Shaping a minibinder against a Streptomyces rhodanese domain-containing protein

The starting design was a 94-residue minibinder, set against a rhodanese domain-containing protein from an unclassified Streptomyces.

Target sequence: MKSVALAAVAAASWTVVVSGDAPAFPQSAPLSRSDVVAEIDSAMAGAEVGRGGAALLVAGTGKHGTPLTKDCVVTWAAADEGAAQAYSDAVAALRRQGWRPAKHLALEASENTSLVKGGWTIWVNHHFKVQRMTSDSLDLFATDDSC

Starting binder: MVRIEAKNAEEARRQARELVEEAVRELLEKGEIPPDAKVNGYIFIRAKDEDAPFLAQFRIVVENGEIYQNAELVPVDDSDEERGPMILFILSEE

A model of the two together, with the target as the first chain:
Amino acid sequence: MKSVALAAVAAASWTVVVSGDAPAFPQSAPLSRSDVVAEIDSAMAGAEVGRGGAALLVAGTGKHGTPLTKDCVVTWAAADEGAAQAYSDAVAALRRQGWRPAKHLALEASENTSLVKGGWTIWVNHHFKVQRMTSDSLDLFATDDSC
Amino acid sequence: MVRIEAKNAEEARRQARELVEEAVRELLEKGEIPPDAKVNGYIFIRAKDEDAPFLAQFRIVVENGEIYQNAELVPVDDSDEERGPMILFILSEE
Repeated sequence: MKSVALAAVAAASWTVVVSGDAPAFPQSAPLSRSDVVAEIDSAMAGAEVGRGGAALLVAGTGKHGTPLTKDCVVTWAAADEGAAQAYSDAVAALRRQGWRPAKHLALEASENTSLVKGGWTIWVNHHFKVQRMTSDSLDLFATDDSC
Repeated sequence: MVRIEAKNAEEARRQARELVEEAVRELLEKGEIPPDAKVNGYIFIRAKDEDAPFLAQFRIVVENGEIYQNAELVPVDDSDEERGPMILFILSEE
């Protein structure tokens, strides 16, 4: 049995300048946070990795100067040798759900895809095994663009 | 969303590394993560004098209370979300 620790951390006061208030694609119907949770869970249900991590939202300030809250974020994580296949399967499943790819970043130690739908952006991130890290890992985070 | 008061991308990366390290040290001090944690960190940042935001990605290993981190800072264009919390994924391994 794996322990997953979700720990609340006192919010640090940070502010971020926001741009990009118009979508680059035809708008989808707005999604609620619970819709996004369900779609991520569905996309990951076919993956041959078990959820094996926890996410900690440390801090942030939303578009309108208010604190960015957990209502604006959805997370999912696993550390597993199957993470490379799960990354590919997750992106494909999200696309079948109507998420549209926006960015693809191929870095030395990771590969990352962002997708957009209904006012949300998901980043799907595959981290390769490197020194001191004993396995690949996969995580997803989604943010509400209106927050 | 996090604002970093930095001239350029290199300074922004240095400041982001410090913020992440501070957050991880605080979690360790409070006993909220194990002393041998493996963490992936993300922060969307904009430096004061940069036209575009960055996605900063961190690979963090804690060993005997020491923090080892590697970070990459990738510029993203204006159509990307600059809004992002600092998110730390505490990974479970077996």

Every structure and outcome here was computed, and none was checked by experiment.

The binder lay with its strands against the target's. Its Tyr42 hydrogen-bonded to target His127 and Asp139, while its Arg59, Val61 and Glu63 met the target loop around Arg132 and Met133. Its fourth strand made backbone hydrogen bonds with target Ala54 and Leu56. Each variant was built on the running best and compared with it.

1. The first mutation was D77E, in a binder loop where Asp77 formed a salt bridge with target Lys103. In summary, the prediction was a neutral change, and the starting design stayed. The longer Glu77 only grazed Lys103, so the bridge seemed dispensable in this setting.

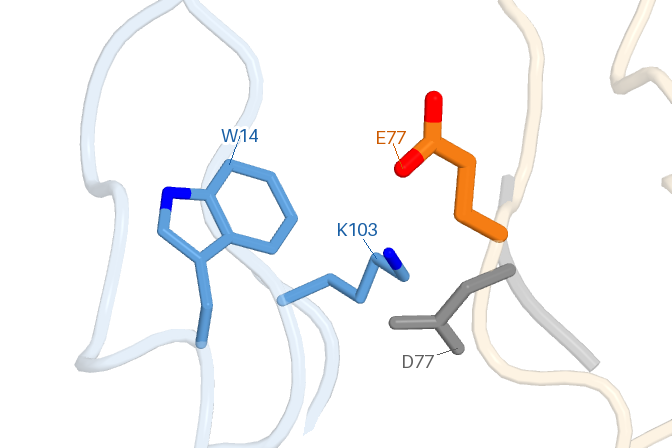
D77E near target Trp14 and Lys103, with the old side chain gray, the new one orange and target residues blue. In every panel, a dashed line is a polar contact in that particular model; the text counts only contacts that most of the models share.

2. Next came N40L, R59F and E82V. On the binder's strands, Asn40 hydrogen-bonded to target Asp139 and Arg59 to the backbone of target Phe128; Glu82 had no steady contact. Scored against the target, the variant showed a predicted loss in affinity. The pose shifted, with Leu40 against target His127 and Asp139, Phe59 against Val130 and Met133, and Val82 against Gly62 and Lys63. Greasy contact probably failed to repay the lost hydrogen bonds.

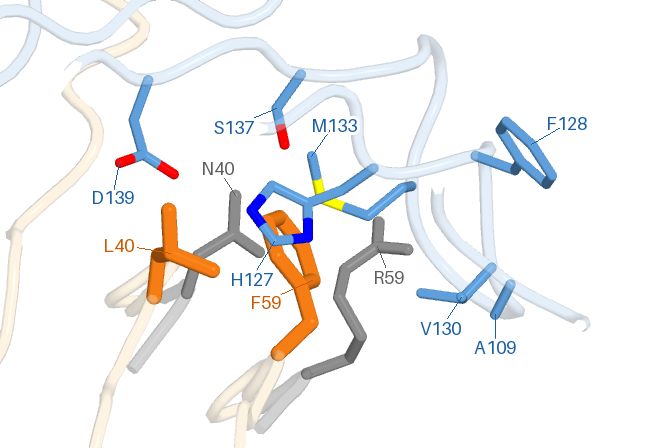
R59F and N40L beside target His127, Phe128, Val130, Met133 and Asp139.

3. E32D and R83V changed binder loops: Glu32 had no lasting contact, and Arg83 sat near the like charge of target Lys63. With both introduced, binding was expected to stay about the same, and neither was kept. Asp32 remained uninvolved and Val83 brushed target Thr61. Removing the apparent repulsion brought no evident reward.

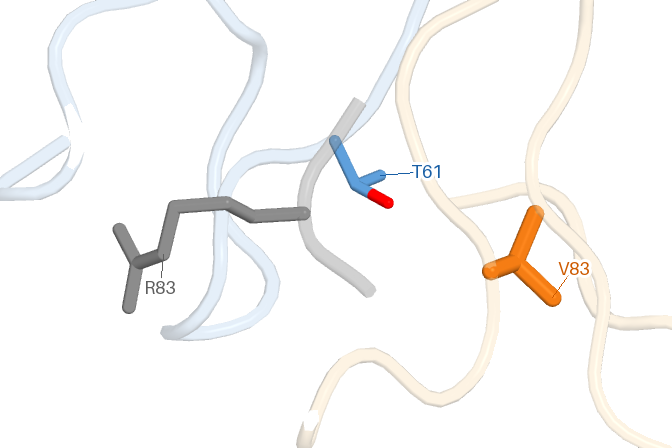
R83V near target Thr61, with the old binder laid onto the new pose.

4. V2P, P53S and L55M came together. Binder Val2 skimmed target Ala59, while Pro53 and Leu55, on the second strand, had no steady partners. Here the mutations raised predicted binding, and all were carried forward. The pose shifted, Met55 settled against target Trp123 and Phe141, and binder Gln57 gained a hydrogen bond to target Asn112. Pro2 and Ser53 made no steady contact. Covering that aromatic patch may have helped, though no mutation could be credited alone.

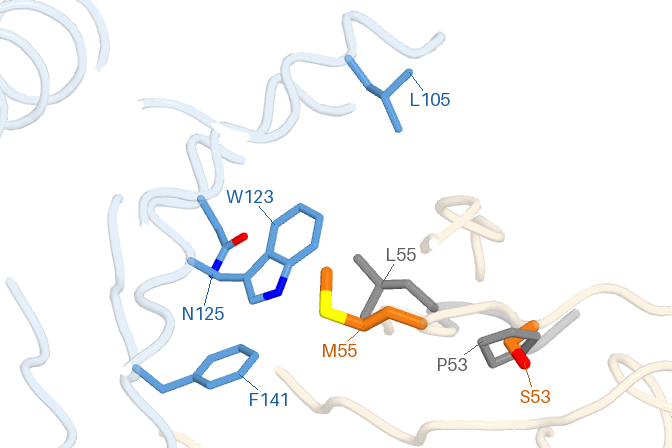
L55M and P53S with target Leu105, Trp123, Asn125 and Phe141.

5. I87Q altered the binder's fourth strand, where Ile87 lay against target Val58 and paired through its backbone with Val58 and Ala59. For predicted binding, it was very harmful. The pose shifted, and Gln87 paired instead with target Gly60 and touched Pro67. Isoleucine's branched, nonpolar side chain favors strands and probably helped hold this one in register.

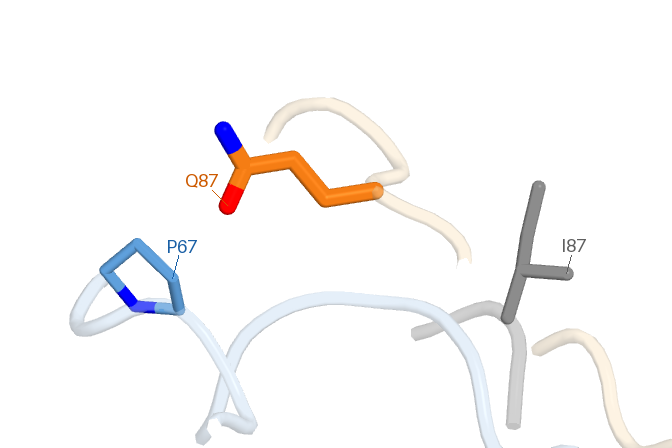
I87Q near target Pro67, with the old binder laid onto the new pose.

6. M55L and L91I followed. Binder Met55 rested on target Trp123 and Phe141, and Leu91, just past the fourth strand, made a backbone hydrogen bond with target Ala54. The computed verdict was a setback. Leu55 kept both aromatic partners, but Ile91 lost the bond and only skimmed target Gly53, Ala77, Ala79 and Ser137. Branching next to the backbone may have disturbed the pairing, although the change at 55 could also have contributed.

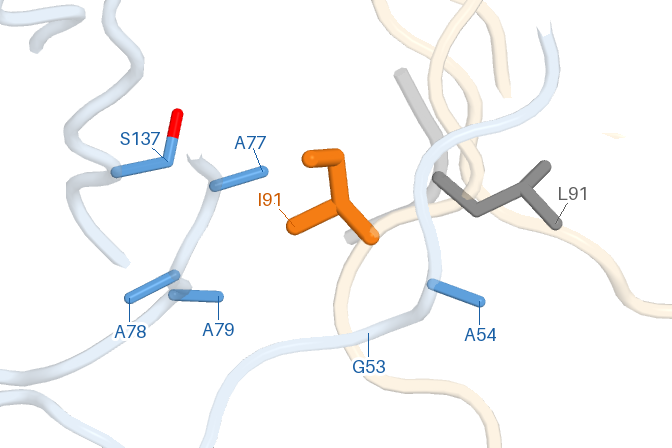
L91I among target Gly53, Ala54, Ala77, Ala79 and Ser137.

7. The next variant combined Q57R, Y68E and E82F. Binder Gln57 hydrogen-bonded to target Ser110 and Asn112, Tyr68 leaned on Arg132, and Glu82 lightly touched the loop around Lys63. Against the target, it showed a modelled loss in affinity. Arg57 bonded to Ser110 and His127, Glu68 bridged to Arg132, and Phe82 found no steady partner. The pose shifted and binder Glu72 lost its bonds to the backbone of target Glu108 and Ala109, perhaps outweighing the new salt bridge.

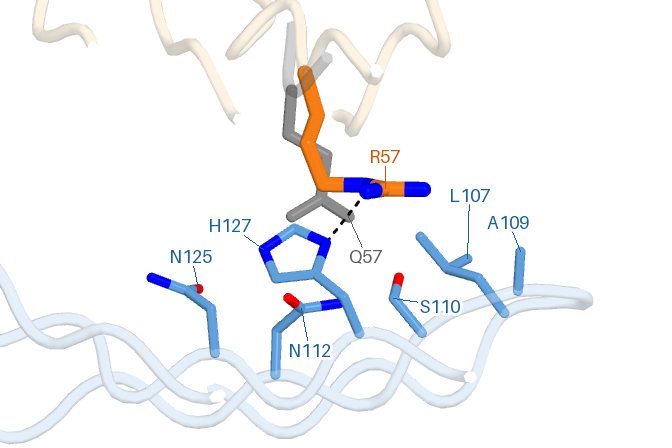
Q57R among target Ser110, Asn112, Asn125 and His127.

8. P85A changed the start of the binder's fourth strand, where Pro85 made a backbone hydrogen bond with target Thr61. With alanine introduced, binding was predicted to improve, and this became the running best. Ala85 only grazed target Ala59 and Gly60, and some contacts elsewhere vanished, so the contacts did not explain the gain. Possibly the strand relaxed without proline's rigid ring.

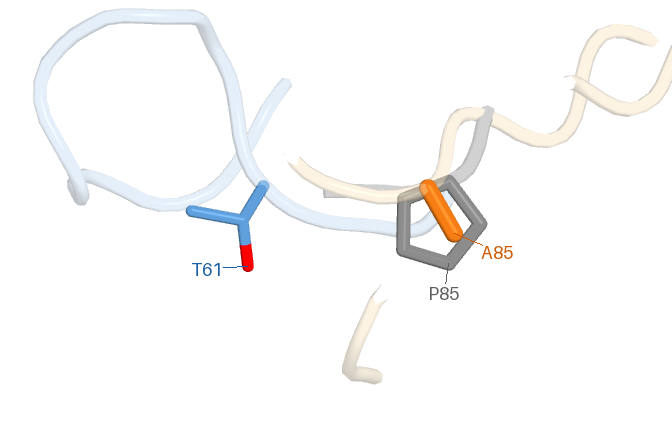
P85A beside target Thr61.

9. Q69M and I90S changed the binder's third and fourth strands. Gln69 had no steady contact, and Ile90 just reached target Ala77. Here the pair raised computed binding, and both were kept. Met69 stayed off the target, while Ser90 paired with the backbone of target Gly53 and Ala54, added a side-chain bond to the Ala54 backbone, and touched Leu56. A small polar residue plausibly fitted this stretch better, though it was never tested alone.

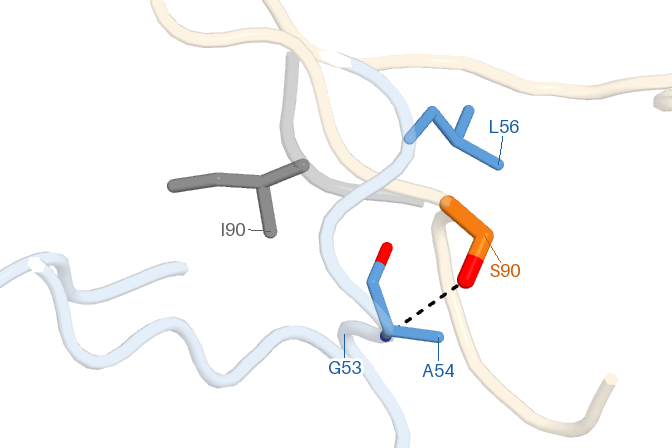
I90S with target Gly53, Ala54 and Leu56, the old binder laid onto the new pose.

10. Q57F came with E93D. Binder Gln57 bonded to target Ser110 and Asn112 and lay against His127, while Glu93, in the tail, brushed Gly52. For binding, the pair was predicted to be harmful. Phe57 spread across target Asn112, Trp123, Asn125, His127 and Phe141, and Asp93 grazed Arg51. The ring's broader contact apparently could not replace glutamine's hydrogen bonds.

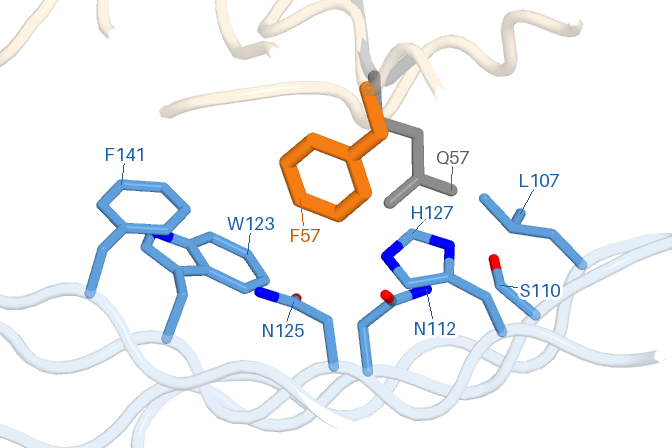
Q57F among target Ser110, Asn112, Trp123, Asn125, His127 and Phe141.

11. Then came Q57I, N70D and R83E. Binder Gln57 held those same bonds, and Asn70 touched target Val130. Arg83, still near target Lys63, by now bonded to Thr143 and bridged to Asp145. The predicted result was a setback. Ile57 made only glancing contacts, Asp70 none that lasted, and Glu83 lay against target Thr61. The lost polar links at 57 and 83 were likely costs.

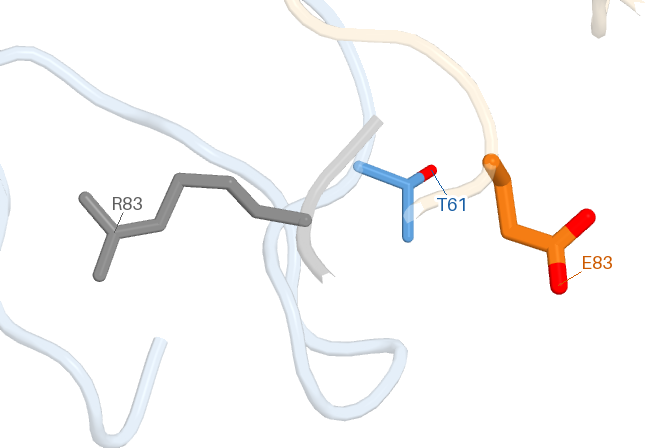
R83E near target Thr61, with the old binder laid onto the new pose.

12. I33V, E63Y and V74T changed binder residues that met target Leu56, Arg132 and Leu107 respectively, Glu63 through a salt bridge. Scored against the target, the variant showed a large predicted loss in affinity. It could not be placed reliably, so its contacts were unknown. Removing a charge pair while weakening nonpolar contacts may have been too much at once.

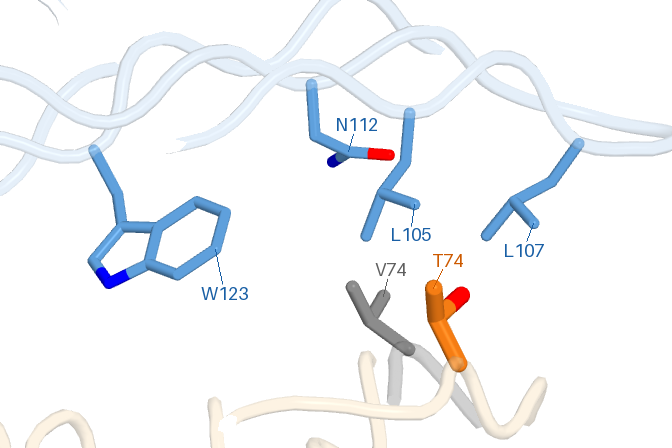
V74T with target Leu105, Leu107, Asn112 and Trp123, the variant laid onto the earlier pose.

13. E72L, L73I and R83F came next. On the binder's third strand, Glu72 bonded to target Ser110 and the backbone of Glu108 and Ala109, and Leu73 skimmed Leu107; Arg83 held Thr143 and Asp145. With these introduced, binding was expected to weaken sharply. Leu72 and Phe83 made only light contacts, and Ile73 no steady one. Neither leucine nor phenylalanine could supply the former side-chain bonds, which probably mattered.

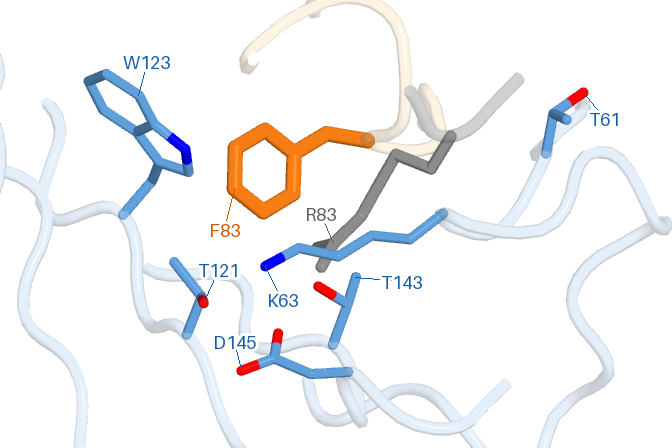
R83F near target Lys63, Trp123, Thr143 and Asp145, with the old binder laid onto the new pose.

14. G84S altered a binder loop residue whose backbone bonded to target Thr61. Here the mutation kept predicted binding steady and was not adopted. Ser84 retained that bond and added another to the Thr61 backbone, but contacts lost by binder Glu82 and Phe89 may have offset it.

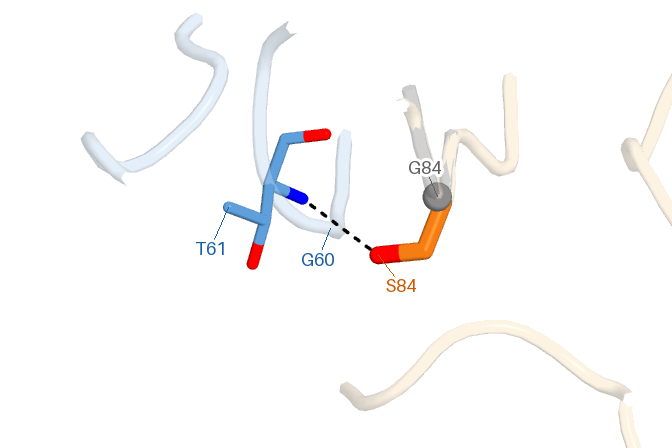
G84S beside target Gly60 and Thr61.

15. F44Y, Y68A and E93I were tried together. Binder Phe44 grazed target Phe141, Tyr68 rested against Arg132, and Glu93 brushed Gly52. For modelled binding, the combination was very harmful. No dependable arrangement emerged. Losing the ring at 68 or adding a hydroxyl at 44 might have been responsible, but there were no contacts to judge by.

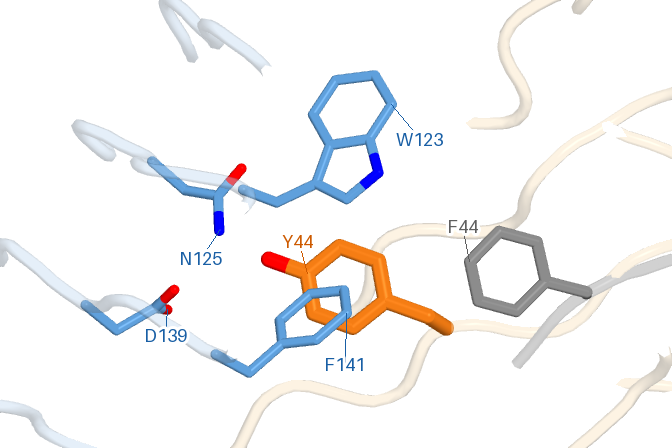
F44Y with target Trp123, Asn125, Asp139 and Phe141, the variant laid onto the earlier pose.

16. Another variant joined R59I, E72L and V76E. Binder Arg59 bonded to the backbone of target Phe128 and Ser135, Glu72 to Ser110 and its neighbors, and Val76 lay against Trp123. In summary, the prediction was a large setback. The binder took a different pose, with Ile59 on target His127, Leu72 on Asn112 and Trp123, and Glu76 just reaching Lys63. The lost hydrogen bonds had probably helped fix its orientation.

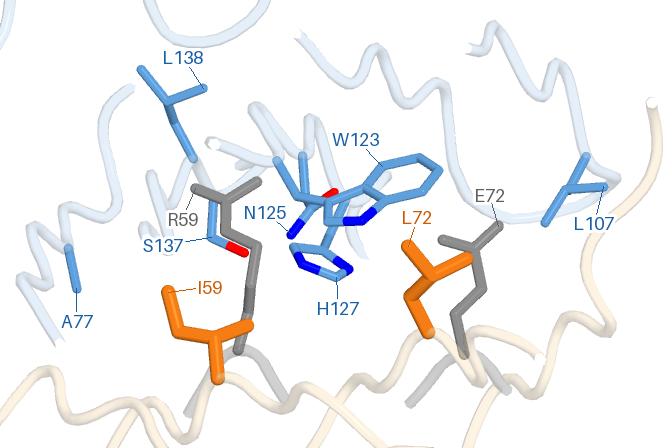
R59I and E72L near target Leu107, Trp123, Asn125 and His127, with the old binder laid onto the new pose.

17. L73K and D77T changed binder Leu73, which skimmed target Leu107, and Asp77, which bridged to Lys103. Against the target, the variant showed a steep computed loss in affinity. The pose shifted, Lys73 still only grazed Leu107, and Thr77 had no steady partner. Since D77E had given up the bridge harmlessly in the starting design, the lysine or the altered setting may have been the problem.

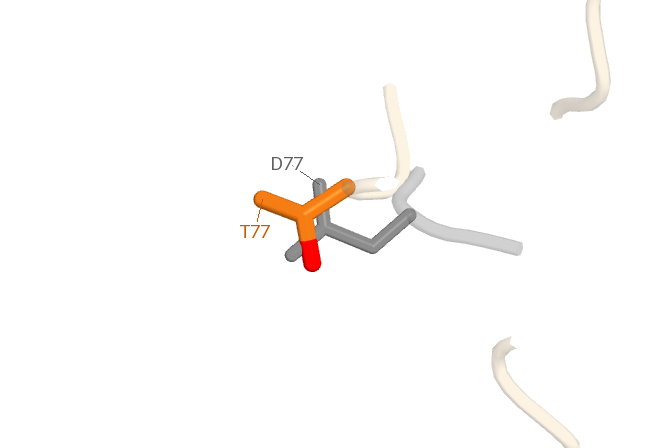
D77T, with the old binder laid onto the new pose and no target residue close enough to draw.

The overall best came from variant 9 and carried V2P, P53S, L55M, Q69M, P85A and I90S. Its predicted binding was far better than the starting design's, and its interface was modelled with confidence.

Final binder: MPRIEAKNAEEARRQARELVEEAVRELLEKGEIPPDAKVNGYIFIRAKDEDASFMAQFRIVVENGEIYMNAELVPVDDSDEERGAMILFSLSEE

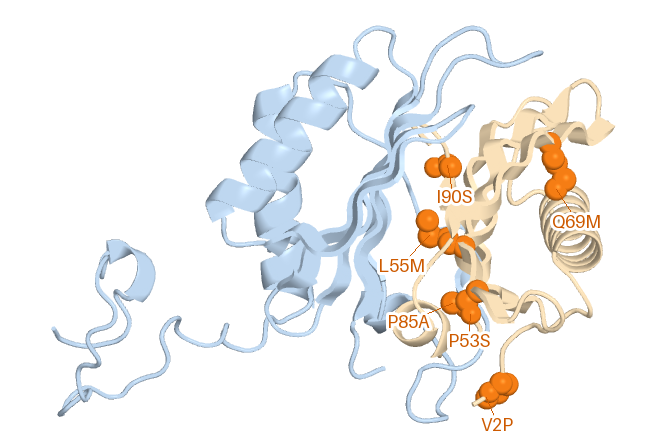
The final complex, with the target pale blue, the binder pale orange and side chains that differ from the start as orange spheres.

For this target, the predictions favored a binder strand paired with the target backbone from Gly53 to Thr61. That strand did best with alanine rather than proline at 85, nonpolar isoleucine at 87 and small, polar serine at 90, followed by leucine at 91. Nonpolar side chains also suited the aromatic patch, where binder Met55 covered target Trp123 and Phe141.

Elsewhere the predictions favored hydrogen-bonding and charged partners: binder Asn40 and Tyr42 at target Asp139, Gln57 at Ser110 and Asn112, Arg59 and Glu72 at exposed backbone, Glu63 with Tyr68 at Arg132, and, in the final pose, Arg83 at Asp145. Most of these were changed only in combination, and Tyr42 never, so their individual worth remained uncertain. The predictions argued against glutamine at 87, and against trading the polar side chains at 57, 59 and 72 for greasy ones, even where the replacement touched more of the target.